Client: The target is a DUF6396 domain-containing protein from Pseudomonas savastanoi.

Target sequence: FFRGYLDAQYYVAQLLSEIPNTADVTQAMYKCAMEQGNRPAGIYYASYLKVLGQYADAVNGYHIAIRNGDSGGARNLARAFEGPPPSEELYYMALQRDEERVKRLDKINMFLSRHEHLGAKVPDLDDIVPLPPAPLPEWDGTFKWKRDRDSAAPPSPPSEELIQRVAAEKNLDPATGMPLAAVKK

Starting minibinder: MITKDELLRFFLESQAKGSGGFTEEALRKRFPNATDEEVKKIVGDDDKNLYKYLKEVIKEEEQ

The predicted pose of the binder on its target:
């Protein structure tokens, strides 16, 4: 498919990652794949930065991961916005506690988890949970990806003209598909 | 023997999956040939040491 190159960088990084002394190379490949929209690459990149204590870059990486559709980014960032102390090393990313950001990120995590099989993304993430110091905007609880998908609708039923023509030819009620034979006349 | 690169990959996988955790039980399952001594060196007395150990070995690699 048209995703072949982006997926190839991610998959090659996965293959190389257990070979000794490849972290610099594999992390550069994850970063590149993440920047080009690969869904799973971002959490590998951002989580490595967290191990290194590069928290600002890790936070940005998790944010990009969310935009690309990775629910793990939302989970990690939500736990960080709970304001854990530095002793909670797994979750700490030097963020101030912000319960509204936590609530929104938890909703995003649930949304992405439920729609993962459909390739859901959050292209409007900056309209929902921009990173500090940007203030939180108003949010109606909906997602652009879902609104766009719902607006596009499933493949339309046959045209109304086709439905009417077929129904007439088959003596069917065009609204229900039921035979009109029960109608006298 | 569990290398630092293998331990890093195991951690990153745990973050990507969001389940299974980053625990001694998961470590033993991932590395079934690891000795008890090796596992205890990495984990110590509780799972909090596992992430701390990972941070230490990864930072040593910067050298």
């Amino acid at each position: 498919f048209f995703r072949g190159y982006l997926d190839a960088q991610y998959y090659v990084a996965q293959l190389l990652s257990e070979i000794p002394n490849t972290a610099d190379v594999t992390q550069a490949m994850y970063k590149c794949a993440m920047e080009q929209g690969n869904r799973p690459a971002g959490i590998y990149y951002a989580s490595y930065l967290k191990v290194l204590g590069q928290y600002a870059d890790a936070v940005n990486g998790y944010h990009i991961a969310i935009r690309n559709g990775d629910s793990g980014g939302a989970r990690n960032l939500a736990r960080a916005f709970e304001g854990p102390p530095p002793s909670e090393e797994l979750y700490y990313m030097a963020l101030q506690r912000d319960e509204e950001r936590v609530k929104r990120l938890d909703k995003i995590n649930m949304f992405l988890s439920r729609h993962e099989h459909l390739g859901a993304k959050v292209p409007d993430l900056d309209d929902i949970v921009p990173l500090p110091p940007a203030p939180l905007p108003e949010w109606d609880g909906t997602f652009k990806w879902k609104r766009d998908r719902d607006s596009a609708a499933p493949p339309s039923p046959p045209s109304e003209e086709l439905i009417q023509r077929v129904a007439a030819e088959k003596n069917l009620d065009p609204a229900t598909g039921m035979p009109l034979a029960a109608v006298k006349k | 023997m569990i290398t630092k690169d293998e331990l890093l990959r195991f951690f990153l996988e745990s973050q990507a999956k969001g389940s299974g955790g980053f625990t001694e039980e998961a470590l033993r399952k991932r590395f079934p040939n690891a000795t008890d001594e090796e596992v205890k060196k990495i984990v110590g007395d509780d799972d909090k040491n596992l992430y701390k150990y990972l941070k230490e070995v990864i930072k040593e690699e910067e050298q």

Consultant: All structures and binding outcomes here are computational estimates, and none has been measured.

Client: What happens in the first trial, D5S/K55R?

Consultant: The modelled interface deteriorates sharply. In binder helix 1, Asp5 rests against target Pro20 and hydrogen-bonds to the Asn21 backbone; serine bonds to the target's Ile19 backbone instead. In helix 4, Arg55 keeps the salt bridge to target Glu89 and adds contact with Val51. Neither mutation can be blamed alone, and both are dropped.

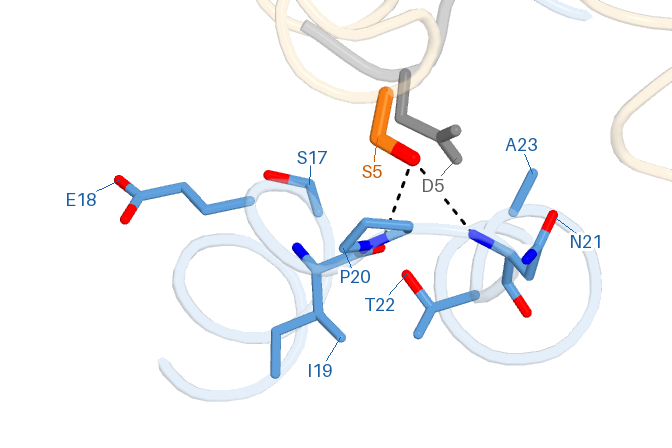
D5S near target Ile19, Pro20 and Asn21, with the old side chain gray, the new orange and target residues blue. Only one of the repeated predictions is pictured each time, with dashes for its possible hydrogen bonds; some don't hold up in repeat predictions, and the text doesn't count them.

Client: And E13W/Y51R?

Consultant: It is predicted to bind far worse than the start. It removes binder Glu13's like charge near target Glu18, but also the Tyr51 ring lying against target Val51, Glu89 and Leu90. Losing that packing may matter, though the variant has no reliable placement from which to read new contacts.

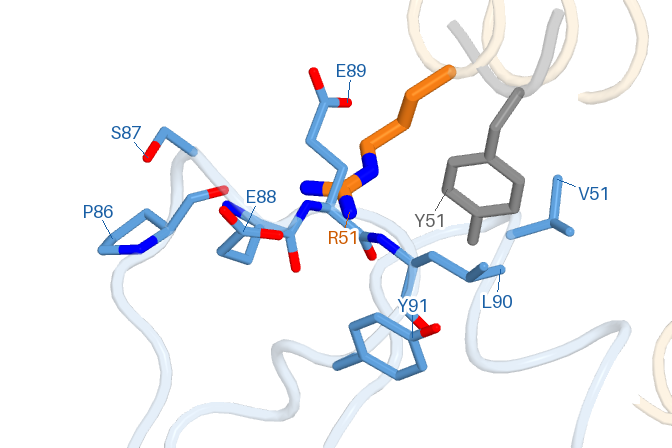
Y51R overlaid on the earlier pose, beside target Val51, Glu89 and Leu90.

Client: What about D47N, in a binder loop?

Consultant: Predicted binding is again much worse. Asp47 has no stable contact, and asparagine only grazes target Leu90. Farther away, binder Arg9 loses its hydrogen bonds to target Gln14 and Ser17, so the effect may be indirect.

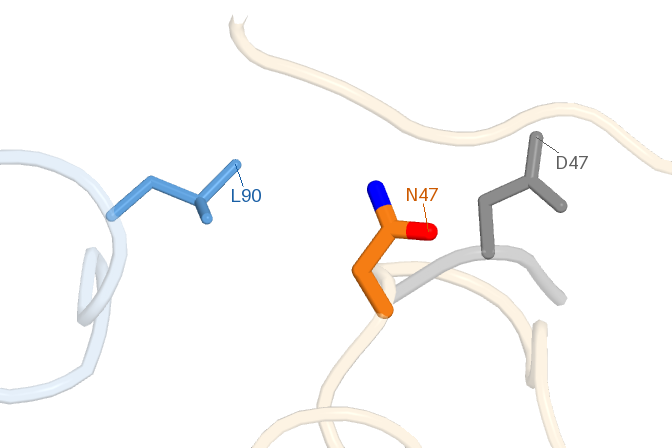
D47N beside target Leu90.

Client: How does F11I/K55L fare?

Consultant: Far worse in the predictions. Binder Phe11 originally sits against target Ser47, Val51 and Leu90, while Lys55 pairs with target Glu89. Isoleucine lacks the broad ring and leucine the charge, but without a trustworthy bound arrangement, the cause stays uncertain.

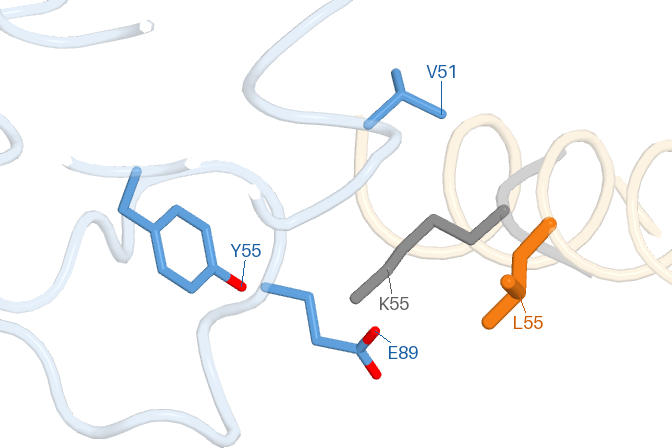
K55L overlaid on the earlier pose, near target Val51, Tyr55 and Glu89.

Client: What does F11Y do alone?

Consultant: The modelled interface deteriorates, so the start remains the running best. Tyrosine still meets target Ser47 and Val51 but loses Leu90. The added hydroxyl may shift how the ring sits in this particular design.

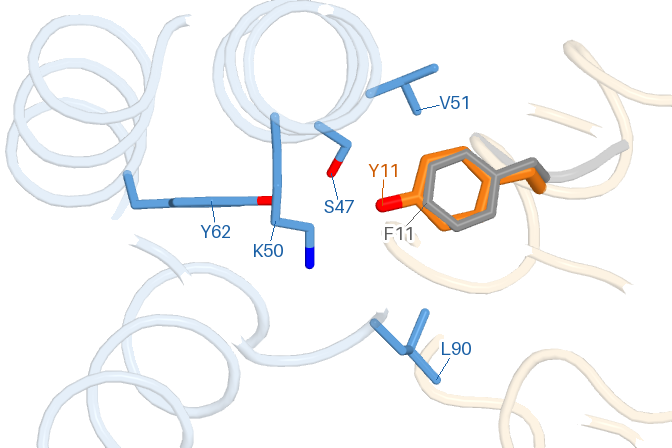
F11Y among target Ser47, Val51 and Leu90.

Client: Next is E13D/Q15E, both in helix 1.

Consultant: The modelled interface improves, and this becomes the running best. The shorter Asp13 trades an unfavorable approach to target Glu18 for a hydrogen bond to Tyr44. Where Gln15 lay against target Ile43 and Ser47, Glu15 forms a salt bridge with target Lys50 and hydrogen bonds to Ser47, Tyr62 and Asn76. A carboxylate seems well suited to that cluster of donors, though the trial cannot divide credit between the mutations.

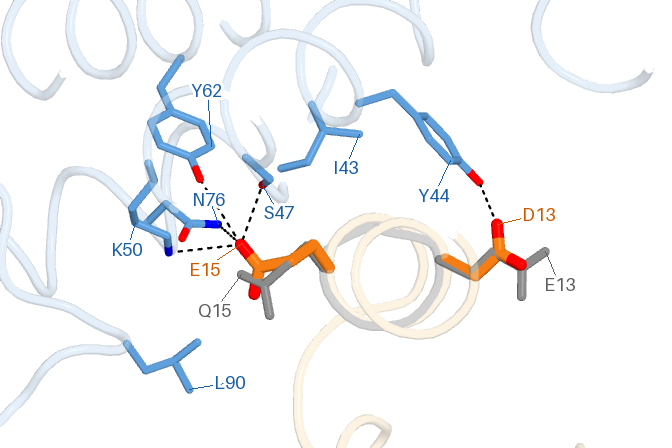
E13D/Q15E with target Tyr44, Ser47, Lys50, Tyr62 and Asn76.

Client: Building on that, what does S19T do?

Consultant: Predicted binding hardly moves, and it is not kept. The loop serine only brushes target Arg75, and threonine makes no lasting contact, so little appears to be at stake.

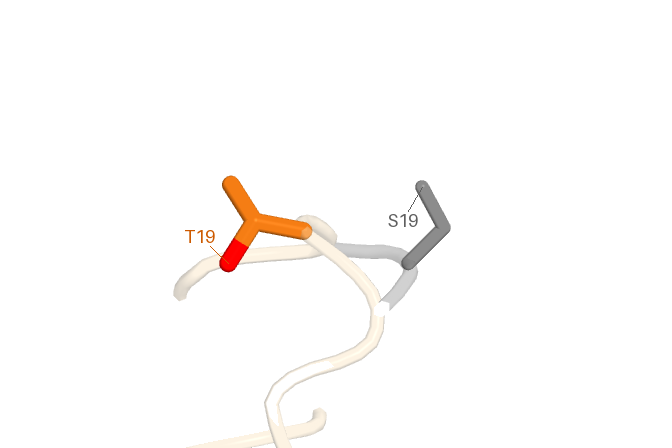
S19T, with no target residue close enough to draw.

Client: And A16G/K48R?

Consultant: The modelled interface is about as good, and the running best stands. Binder Ala16 loses the methyl touching target Tyr44, leaving glycine just skimming Ile43. Arg48 gives up lysine's salt bridge to target Glu88. Neither original contact seems essential.

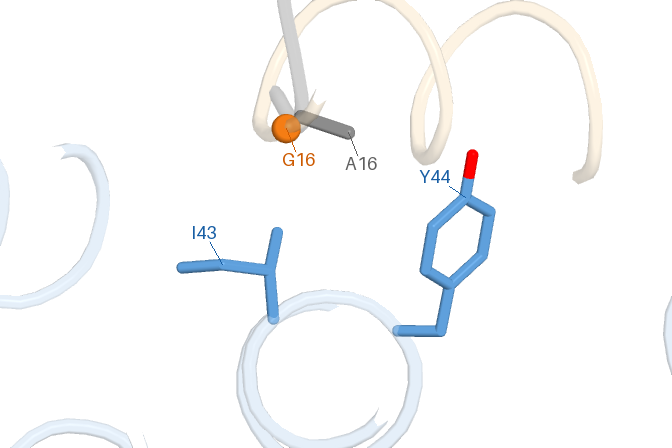
A16G beside target Ile43 and Tyr44.

Client: What comes of E15A/R30E?

Consultant: The pair is predicted to bind much worse, and the binder cannot be placed reliably. Alanine cannot sustain Glu15's polar network around target Lys50. In helix 2, Arg30 pairs with target Glu18, which glutamate would be expected to repel. Either mutation could be responsible.

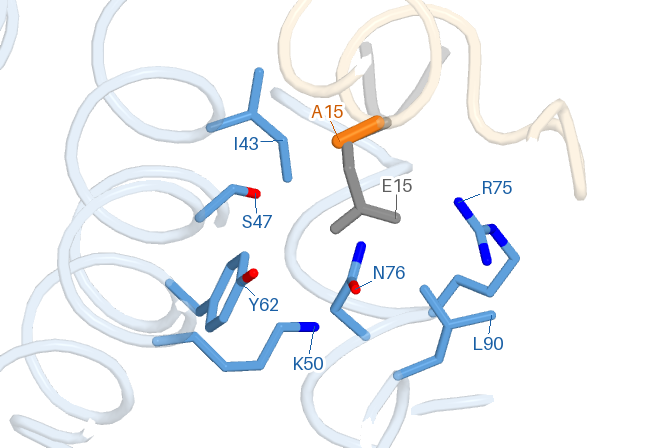
E15A near target Ser47, Lys50, Tyr62 and Asn76.

Client: How about V43A, in a binder loop?

Consultant: It is predicted to bind better and is carried forward. Neither valine nor alanine holds a contact with the target. Elsewhere, binder Tyr51 and Lys55 gain hydrogen bonds to the backbones of target Lys50 and Val51, respectively, and binder Glu6 no longer crowds target Glu18. Perhaps the smaller side chain lets helix 4 settle differently.

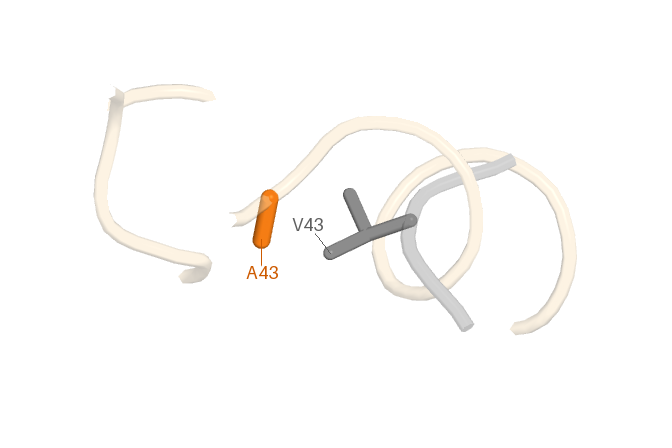
V43A with the old binder overlaid on the new pose and no target residue near enough to draw.

Client: What does R9Q change?

Consultant: Very little in predicted binding, so arginine stays. Binder Arg9 hydrogen-bonds to target Ser17 and the Gln14 backbone. Glutamine keeps the Ser17 bond and leans against that residue, suggesting that a positive charge is optional here.

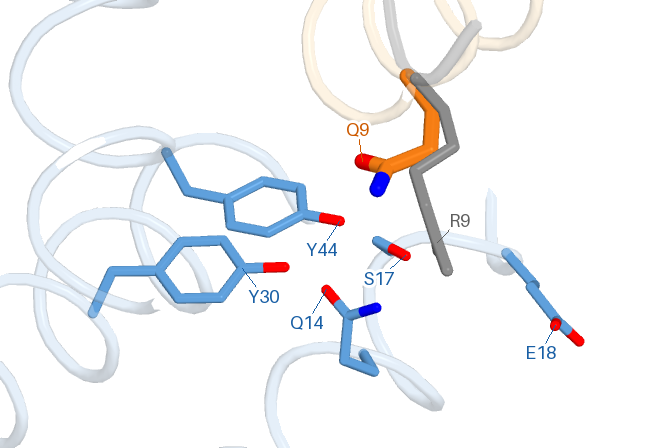
R9Q near target Gln14, Ser17 and Glu18.

Client: And F11Y/Y51L?

Consultant: The prediction is level with the running best, and the pair is set aside. Tyr11 keeps target Val51 but loses Leu90. Leu51 still covers target Glu89 and Leu90, while giving up Val51 and the Lys50 backbone bond. In this combination, a nonaromatic hydrophobic residue apparently suffices at binder position 51.

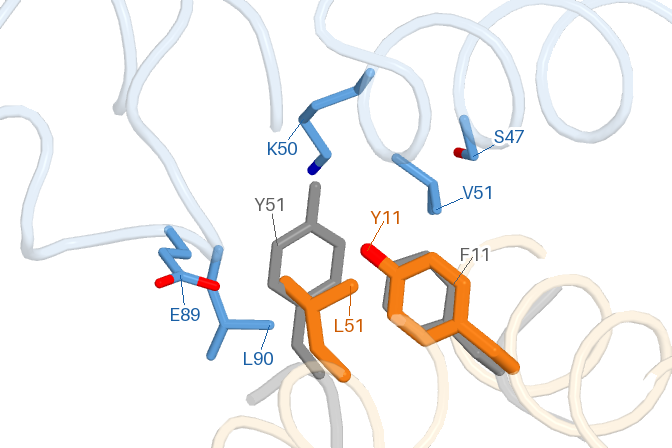
F11Y/Y51L with target Lys50, Val51, Glu89 and Leu90.

Client: What about F11Y/A16T?

Consultant: The modelled interface holds steady, and neither mutation is adopted. Here Tyr11 retains target Val51 and Leu90, adds Ser47 and hydrogen-bonds to Lys50. Thr16 reaches target Ile43 as well as Tyr44. Binder Glu15 loses its hold on Ser47, however, which may offset those gains.

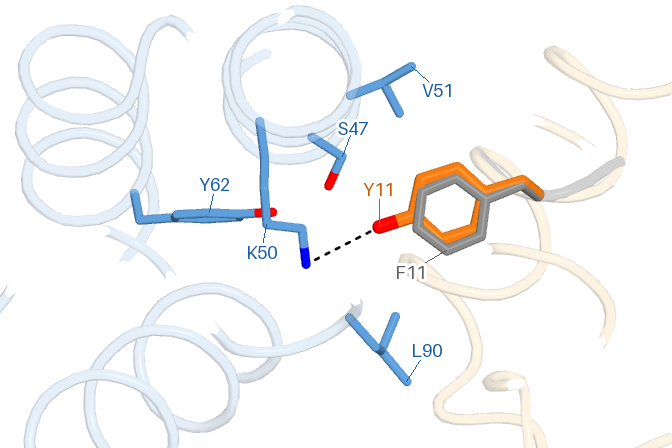
F11Y among target Ser47, Lys50, Val51 and Leu90.

Client: How does L8Y/L12M turn out?

Consultant: The modelled interface deteriorates greatly. Binder Leu12 nestles against target Tyr44, Ser47 and Tyr48, whereas methionine keeps only Tyr44. Tyr8 preserves leucine's contact with target Tyr48 and adds Val51. The leucines probably fit this aromatic patch more snugly, though their separate contributions are unknown.

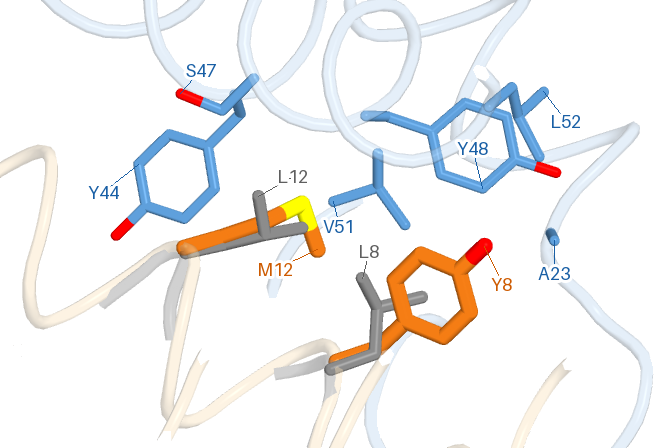
L8Y/L12M against target Tyr44, Ser47, Tyr48 and Val51.

Client: And I2V?

Consultant: Predicted binding is essentially unchanged, so Ile2 remains. Near the binder's amino terminus, neither side chain steadily engages the target.

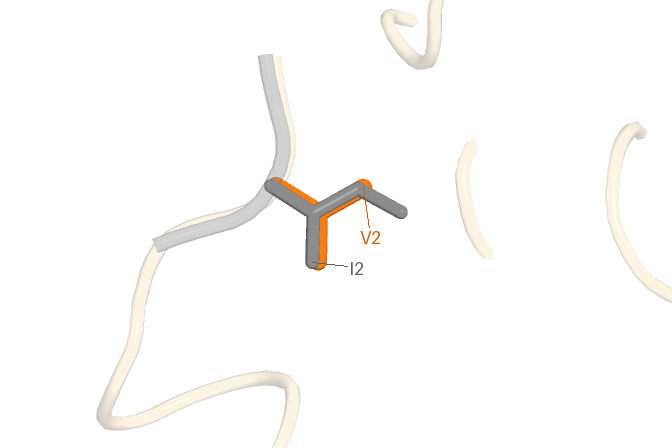
I2V, with no target residue within drawing range.

Client: What happens with E15F?

Consultant: It is predicted to bind worse. The ring lies against target Lys50, Asn76, Leu90 and Tyr91, and the binder's backbone bond to target Arg75 survives. But the Lys50 salt bridge and the hydrogen bonds to Ser47 and Asn76 disappear. Extra packing apparently cannot replace that polar pairing.

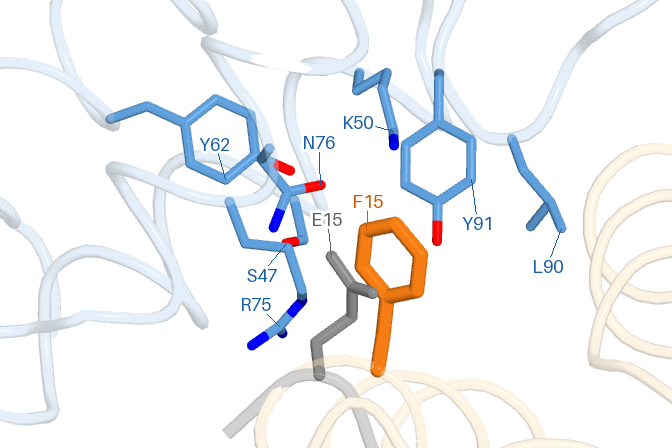
E15F among target Lys50, Asn76, Leu90 and Tyr91.

Client: Which design is best overall?

Consultant: The one carrying E13D/Q15E/V43A. Its interface is confidently modelled, and it is predicted to bind far better than the start.

Final sequence: MITKDELLRFFLDSEAKGSGGFTEEALRKRFPNATDEEVKKIAGDDDKNLYKYLKEVIKEEEQ

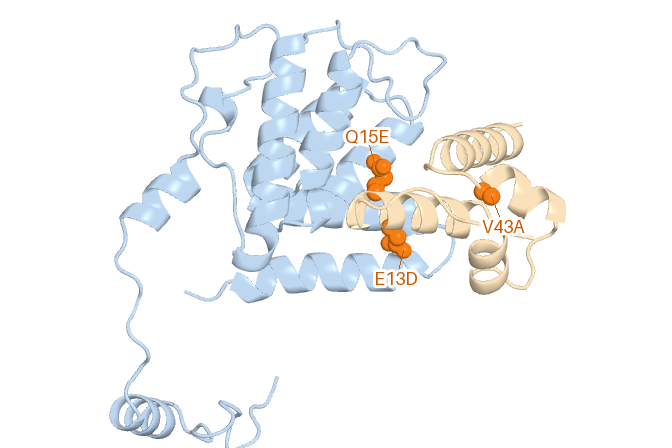
The final complex, with the target pale blue, the binder pale orange and the mutated side chains as orange spheres.

Client: So what does this target want from a binder?

Consultant: The predictions favor hydrophobic packing flanked by well-matched polar groups. Binder Leu8 and Leu12 cover the target's Tyr44 and Tyr48 patch, while binder Phe11, Tyr51 and Leu54 gather around target Val51, with both rings also reaching Leu90. On the polar side, they favor glutamate at binder position 15 facing target Lys50, Ser47 and Asn76, accompanied by Asp13 facing target Tyr44. Binder position 9 accepts arginine or glutamine as a partner for target Ser17, and alanine is preferred over valine at 43, off the interface.

They argue against phenylalanine at binder position 15, asparagine at 47, and the combined L8Y/L12M or E15A/R30E. The pairs altering Lys55 also fare poorly in the models, as does E13W/Y51R, and tyrosine at 11 is at best neutral. More contacts alone do not guarantee better predicted binding.